Interviewer: The target is a DUF5666 domain-containing protein, with this sequence: MENTMNNVQFTRRAAIGAASAALLASTTAFAHHGWAWTEDETYQLTGAIEDIYLGNPHARLKIKAADGVWDVDLAPPARTLRAGFDESAAKVGDAVTATGNRSRDHGQRVMKAVTIEVNGKRYDVYPDRVRPS

The starting minibinder is: SPDKIELYEFKNKKGDIVSFRAVNGIVKEAYEEPPHKPIIYPLEFEKPVTVEQFVEELENNGYKLVAYYEKYQ

Predicted starting complex, target first:
């Protein structure tokens, strides 16, 4: 189905989520339902950064923790970078703490981060979701 | 001579998100995220689309800017 918005012609490509996993394999593992796939309970993950991706469709980290490597979904790049989490914020190997909400499927090491703490700074990626301590 | 890179995030009342990256005023990558589906749609344009054209289209369709970031590289 072609989605045309007035005079600008564009088409949807194959979905990145379920149908496009093979074409965009590294990004579709966290193709989202907003926050519905996560538990409501706050989860805190501490480890070392293994990978930093700050591009579309979402920024993402890989964090090596005690129990394995986690996929940590951030926000679309405009929101992530506006929060200050840019190319200068961290590098591979840095100790990091992600606070947010993990997948309800505990067979997966996947979470969505509300805040990232690294190199002595805190980045509120989703400031409206920061819970009082 | 550094390129101007712009990142936009737009959202409508239903919670659909459109996010895109532009280089020197031309849209390069664009994605649509429905609020309750496990799908992100890459958007393809038939011809180059300027930021001004795409923003006008989005605003005419009930989208509002919710995040913006620019950098030079």
């Amino acid at each position: 189905m072609e989605n045309t918005m007035n005079n600008v012609q564009f088409t949807r490509r194959a979905a990145i989520g379920a149908a496009s996993a093979a074409l965009l394999a590294s990004t579709t593992a966290f193709a989202h339902h907003g926050w519905a796939w996560t538990e409501d309970e706050t989860y805190q993950l501490t480890g070392a950064i293994e990978d930093i991706y700050l591009g579309n469709p979402h920024a993402r980290l890989k964090i090596k923790a005690a129990d394995g490597v986690w996929d940590v979904d951030l926000a679309p790049p405009a929101r992530t970078l506006r929060a200050g989490f840019d190319e200068s914020a961290a590098k591979v190997g840095d100790a990091v703490t992600a606070t947010g909400n993990r997948s309800r499927d505990h067979g997966q090491r996947v979470m969505k981060a509300v805040t990232i703490e690294v190199n002595g700074k805190r980045y509120d990626v989703y400031p409206d979701r920061v819970r009082p301590s | 001579s550094p390129d101007k890179i712009e990142l936009y995030e737009f959202k409508n009342k239903k919670g659909d998100i459109v996010s895109f990256r532009a280089v020197n005023g031309i849209v390069k990558e664009a994605y649509e995220e429905p609020p309750h589906k496990p799908i992100i749609y890459p958007l393809e344009f038939e011809k180059p689309v300027t930021v001004e054209q795409f923003v006008e289209e989005l605003e005419n369709n009930g989208y509002k800017l919710v995040a913006y970031y620019e950098k030079y590289q």

Designer: All the structures and binding effects discussed here are predicted by computation, and none is measured.

Interviewer: The first design mutates the binder with R21K, E29I and A67I. R21 grazes target N56, E29 hydrogen-bonds to it, and A67, on strand 5, rests against target A78 and R79. What happens?

Designer: The combination is predicted to be severely damaging, so the start remains the parent sequence. No reliable binding arrangement emerges. Losing the hydrogen bond or crowding the target helix could be responsible, but the effects cannot be separated.

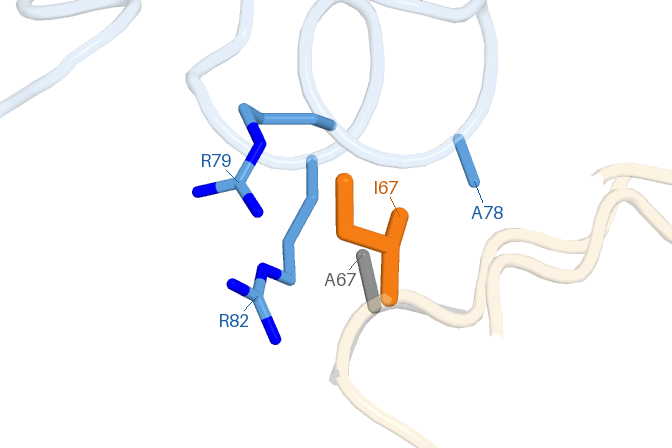
A67I is overlaid on the parent pose near target A78, R79 and R82, with the old side chain gray, the new one orange and target residues blue. These views use one predicted model apiece and draw its polar contacts as dashes; a bond that most other predictions lack is treated as absent in the text.

Interviewer: What about E9Q alone? E9, on strand 1, lies against target P76 and forms a salt bridge with target R79.

Designer: It is predicted to be very damaging, leaving no convincing pose. Glutamine is about the size of glutamate but neutral, which suggests that the charge facing target R79 matters.

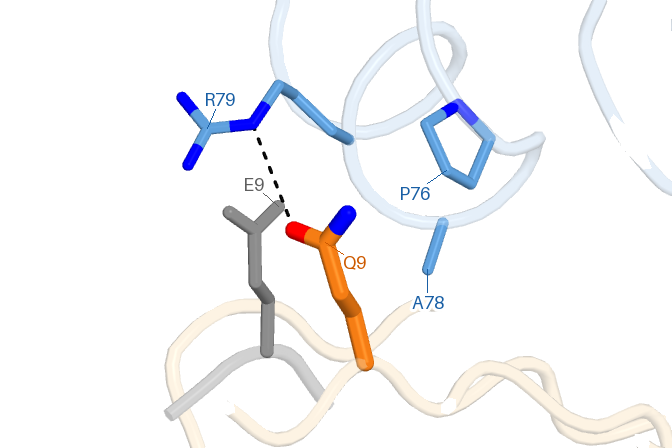
E9Q is shown with target P76, A78 and R79.

Interviewer: On the same strand, L7 sits against target P77 and A78. How does L7E fare?

Designer: It is predicted to be tolerated, and the parent sequence stays. Glutamate keeps both contacts, probably through its carbon stem, and hydrogen-bonds to target N56 without evident benefit.

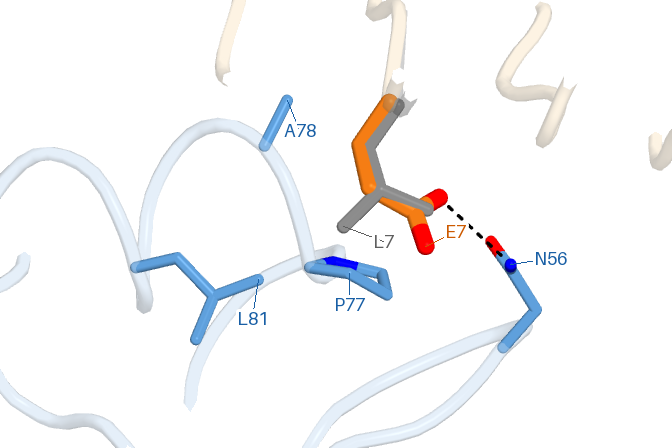
L7E appears beside target N56, P77, A78 and L81.

Interviewer: E57D shortens a residue on the binder's helix that touches target M5. Does that matter?

Designer: The prediction is essentially unchanged, so it is not kept. Aspartate contacts target M5 through V8 and hydrogen-bonds to the backbone of target N7 and V8. Extra contacts need not make a better design.

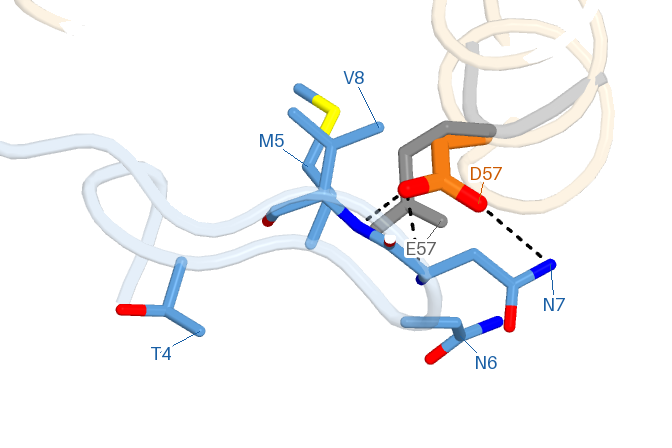
E57D is shown with target T4 through V8.

Interviewer: Next come Y8E and E44D. Y8 only brushes target A78, while E44, on strand 4, pairs its backbone with target T11.

Designer: Together they are predicted to be damaging. The binder shifts, D44 has no stable contact, and binder K11 approaches target R79, possibly causing repulsion. This design alone cannot tell us which mutation is responsible.

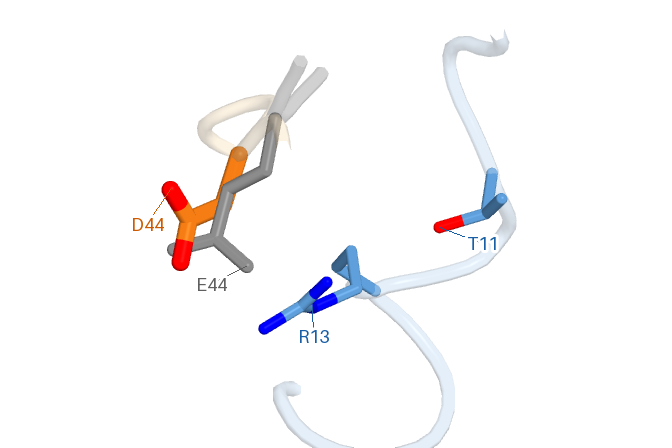
E44D is shown near target T11 and R13.

Interviewer: And E9N, E33L and L43V? E9 pairs with target R79, E33 on strand 3 hydrogen-bonds to target H58, and L43 skims target T11 and R12.

Designer: This set is predicted to be highly damaging, with no dependable pose. Removing the charge at binder position 9 may be enough, as E9Q suggests, though the others could contribute.

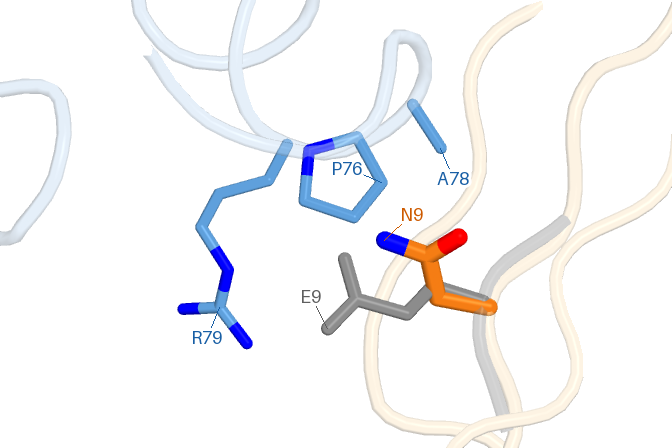
E9N is overlaid on the parent pose beside target P76, A78 and R79.

Interviewer: What if E33A alone removes the side chain that bonds to target H58?

Designer: That is predicted to be damaging. Alanine touches target H33 instead, and binder S19 gains a hydrogen bond to target N56. Apparently neither replaces glutamate's polar contact with target H58.

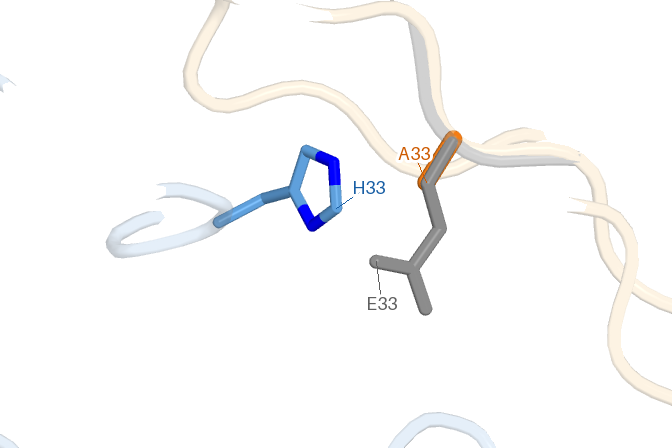
E33A is shown by target H33, with the old binder overlaid on the new pose.

Interviewer: Consider E32K, I40M and F45Y. E32 forms a salt bridge with target R12, while I40 and F45, on strand 4, touch target P57 and F10 respectively.

Designer: A strongly damaging effect is predicted. The binder moves, and although M40 contacts target H33 and P57, neither K32 nor Y45 holds a steady contact. Reversing a charge beside arginine is one plausible cause.

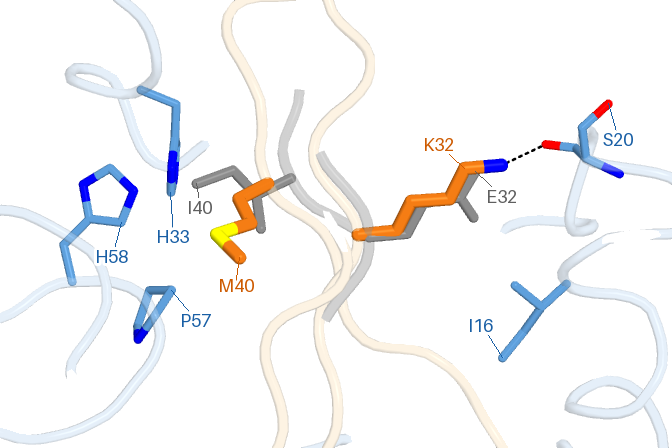
I40M and E32K appear in the new pose with target I16, S20, H33, P57 and H58.

Interviewer: How does E44D do by itself, at the backbone pairing with target T11?

Designer: It is predicted to be advantageous, and this becomes the parent sequence. Aspartate keeps the pairing and adds a salt bridge with target R13, perhaps because the shorter side chain positions its charge better. The earlier setback therefore points to Y8E, alone or in combination.

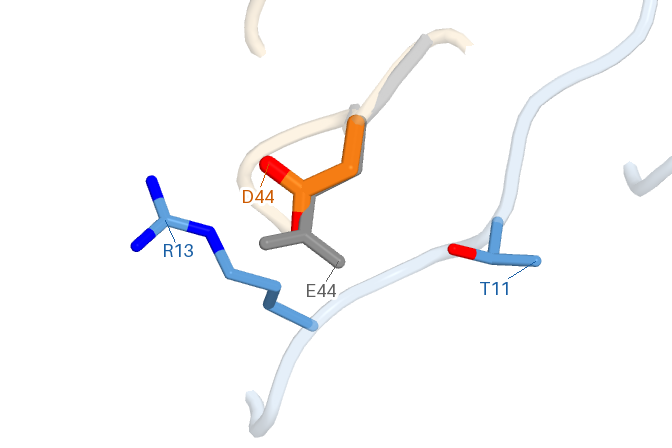
E44D appears with target T11 and R13.

Interviewer: On that parent, what about F20I, E57P and K71H? F20 grazes target N56, E57 touches target M5 and V8, and K71 forms a salt bridge with target E87.

Designer: They are predicted to be severely damaging, and no reliable complex emerges. Proline could disrupt the binder's helix, mostly neutral histidine could weaken the bridge, and F20I could disturb the fold.

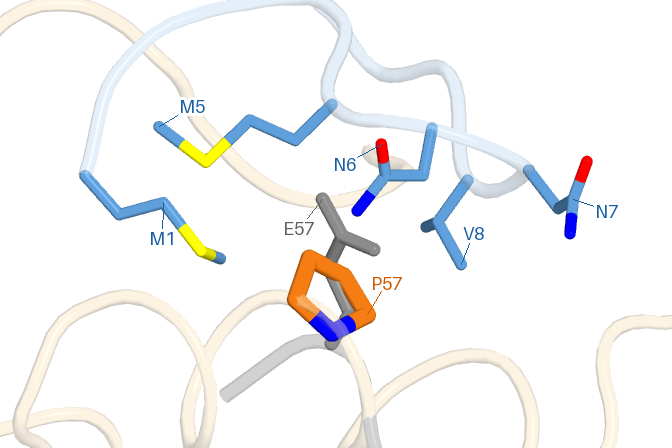
E57P is overlaid on the parent pose near target M1 and M5 through V8.

Interviewer: K37N changes a loop residue that hardly reaches target H33. What follows?

Designer: The mutation is predicted to be tolerated but is not carried forward. Asparagine stays just as peripheral. Binder I40 and Y41 lose contacts with target I16 and A15 respectively, at no apparent cost.

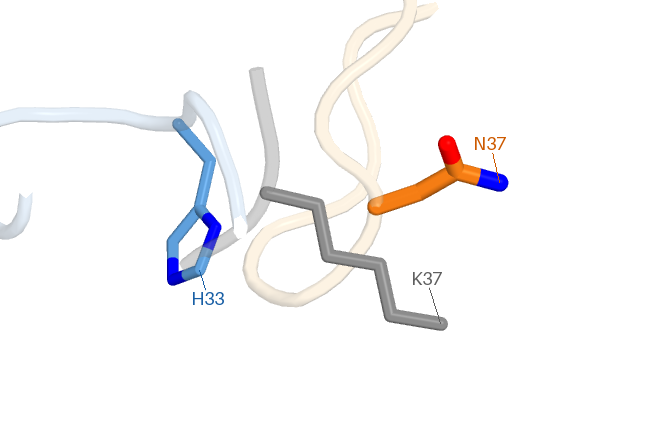
K37N is shown beside target H33.

Interviewer: And L7F with H36D? L7 meets target P77 and A78, while H36, in a loop, has no lasting contact.

Designer: The pair is predicted to be neutral, leaving the parent sequence in place. Phenylalanine also reaches target L81, and D36 remains unengaged. Binder position 7 seems to have room for a ring.

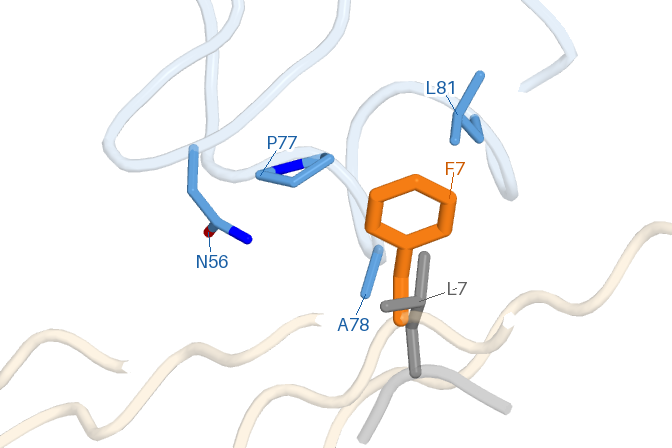
L7F appears among target N56, P77, A78 and L81.

Interviewer: Another design has P42Q, E46R and F54I. P42 and E46 make backbone hydrogen bonds with target R13 and Q9, and F54, on the helix, touches target V8.

Designer: These are predicted to be very damaging. The binder adopts a different pose in which none of the new residues keeps a steady contact. The surface that holds the target's N-terminal strand is probably disrupted, though no single mutation can be blamed.

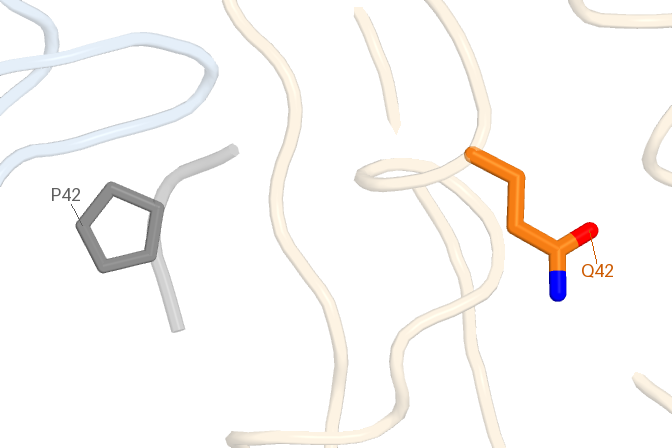
P42Q is shown with the old binder overlaid on the new pose and no target residue near enough to draw.

Interviewer: What about L7Y and N61R? L7 lies against target P77 and A78, and N61, on the helix, against target M5.

Designer: The pair is predicted to be advantageous, and both enter the parent sequence. Tyrosine adds target L81, while R61 has no stable partner. The pose shifts, binder S19 bonds to target N56, and binder E32 loses its bridge to target R12. The phenylalanine design makes similar new contacts without improving, so these do not fully explain the gain.

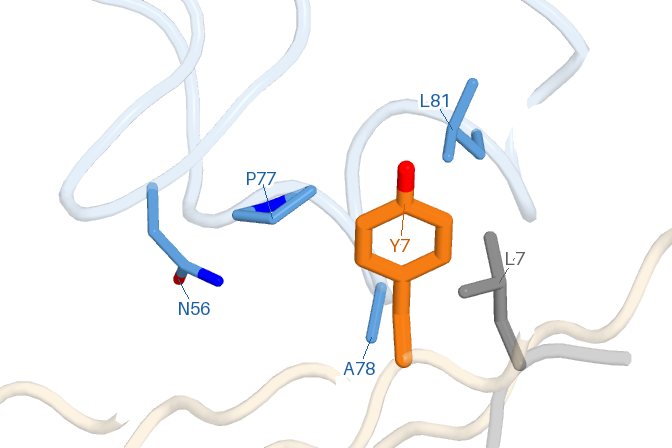
L7Y is shown with target N56, P77, A78 and L81.

Interviewer: Next are Y8F and I39P. Y8 brushes target A78, and loop residue I39 now touches target L23.

Designer: They are predicted to be tolerated, and are not retained. P39 meets target A15 in a shifted pose. Binder E32 regains its bridge while binder E29 loses its hydrogen bond to target N56, so gains and losses may cancel.

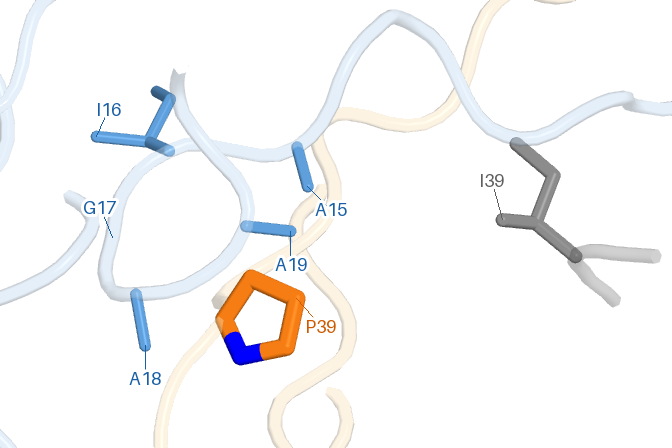
I39P appears in the new pose with target A15 through A19.

Interviewer: How about P38D, P42K and Y68E? Neither proline has a steady contact in this parent, and Y68, on strand 5, skims target A78 and R82.

Designer: This design is predicted to be advantageous and becomes the parent sequence. The binder shifts, K42 pairs its backbone with target R13 despite their like charges, and binder E32 again bridges to target R12. D38 and E68 make only glancing contact. Replacing proline frees a backbone NH, which might help strand pairing, but no mutation is isolated here.

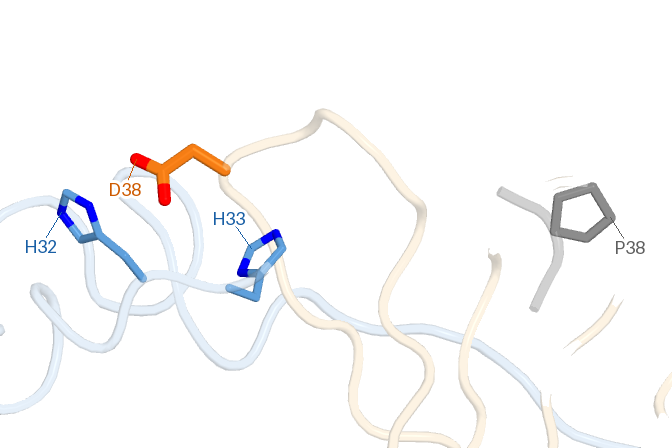
P38D appears in the new pose near target H32 and H33.

Interviewer: What do Y8V, P34Q and V66E do? Y8 and P34 lightly touch target A78 and H33 respectively, and V66's backbone hydrogen-bonds to target R82.

Designer: Their effect is predicted to be damaging. E66 forms a salt bridge with target R79, but the pose shifts, binder K11 nears that arginine, and binder Y31 and I40 lose contacts with target A15. Those costs may outweigh the gains.

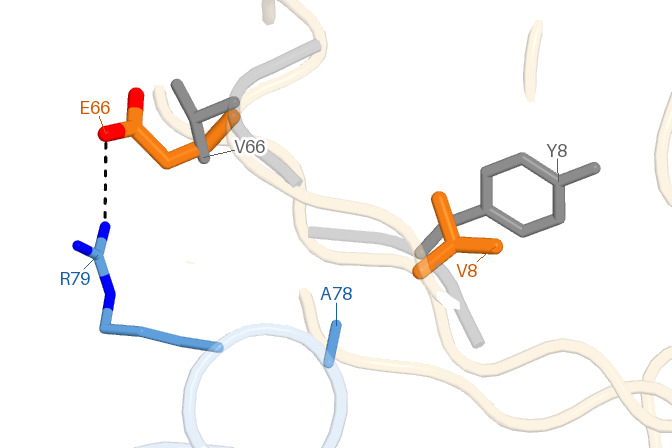
V66E and Y8V are shown with target A78 and R79.

Interviewer: And Y31N, E33S and Y41N? Y31 covers target A15, N56 and P57, E33 contacts target H33 and H58, and Y41 lies along target R12 through A14.

Designer: The trio is predicted to be highly damaging, with no trustworthy pose. Small polar residues probably cannot replace the broad tyrosine surfaces, and E33A already suggests a cost to shortening that glutamate.

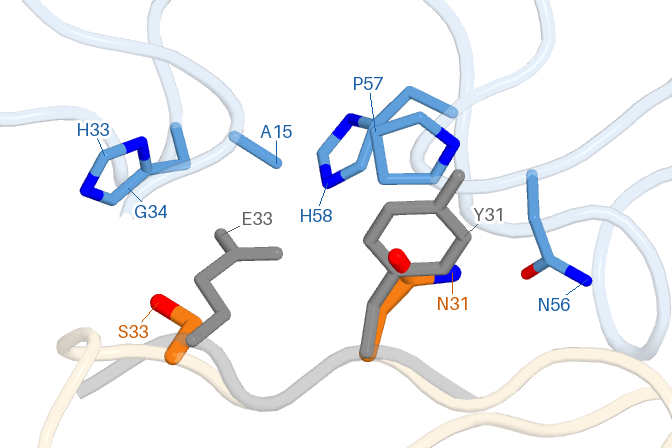
Y31N and E33S are overlaid on the parent pose near target A15, H33, N56, P57 and H58.

Interviewer: Which design is best overall?

Designer: The one carrying L7Y, P38D, P42K, E44D, N61R and Y68E, which is predicted to be far better than the start and has a confidently modelled interface: SPDKIEYYEFKNKKGDIVSFRAVNGIVKEAYEEPPHKDIIYKLDFEKPVTVEQFVEELENRGYKLVAEYEKYQ

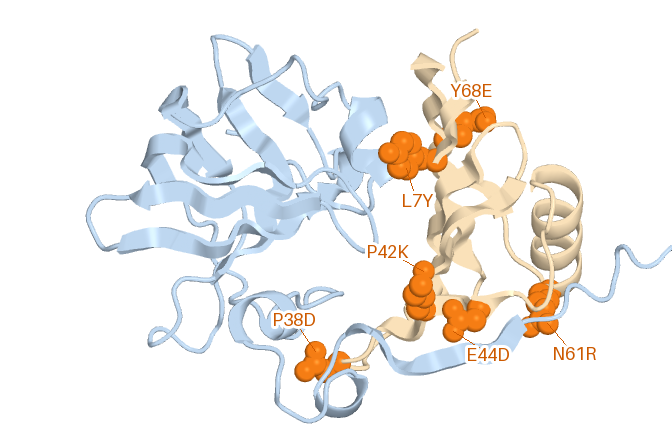
The whole final complex is shown with the target pale blue, the binder pale orange and side chains that differ from the start as orange spheres.

Interviewer: What does this target want from a binder?

Designer: The predictions favor a strand, around binder positions 40 to 46, that pairs its backbone with target Q9 through I16. Aspartate at 44, facing target R13, is the only improvement traced to a single mutation. Nonpolar I40, L43 and F45 and aromatic Y31 and Y41 supply packing, although they change only in groups.

They also favor glutamate at binder position 9 for target R79 and at 33 for target H58, each supported by a single mutation. Against target P77, A78 and L81, binder position 7 accepts varied side chains, with tyrosine in the best design. Less direct evidence supports keeping binder E29 for target N56, binder E32 for target R12, binder K71 for target E87, and a small residue at 67.

The changes to avoid in the binder, according to the predictions, are neutralizing E9 and truncating E33, and more tentatively putting an acid at position 8, proline in the helix, or small polar residues in place of Y31 and Y41.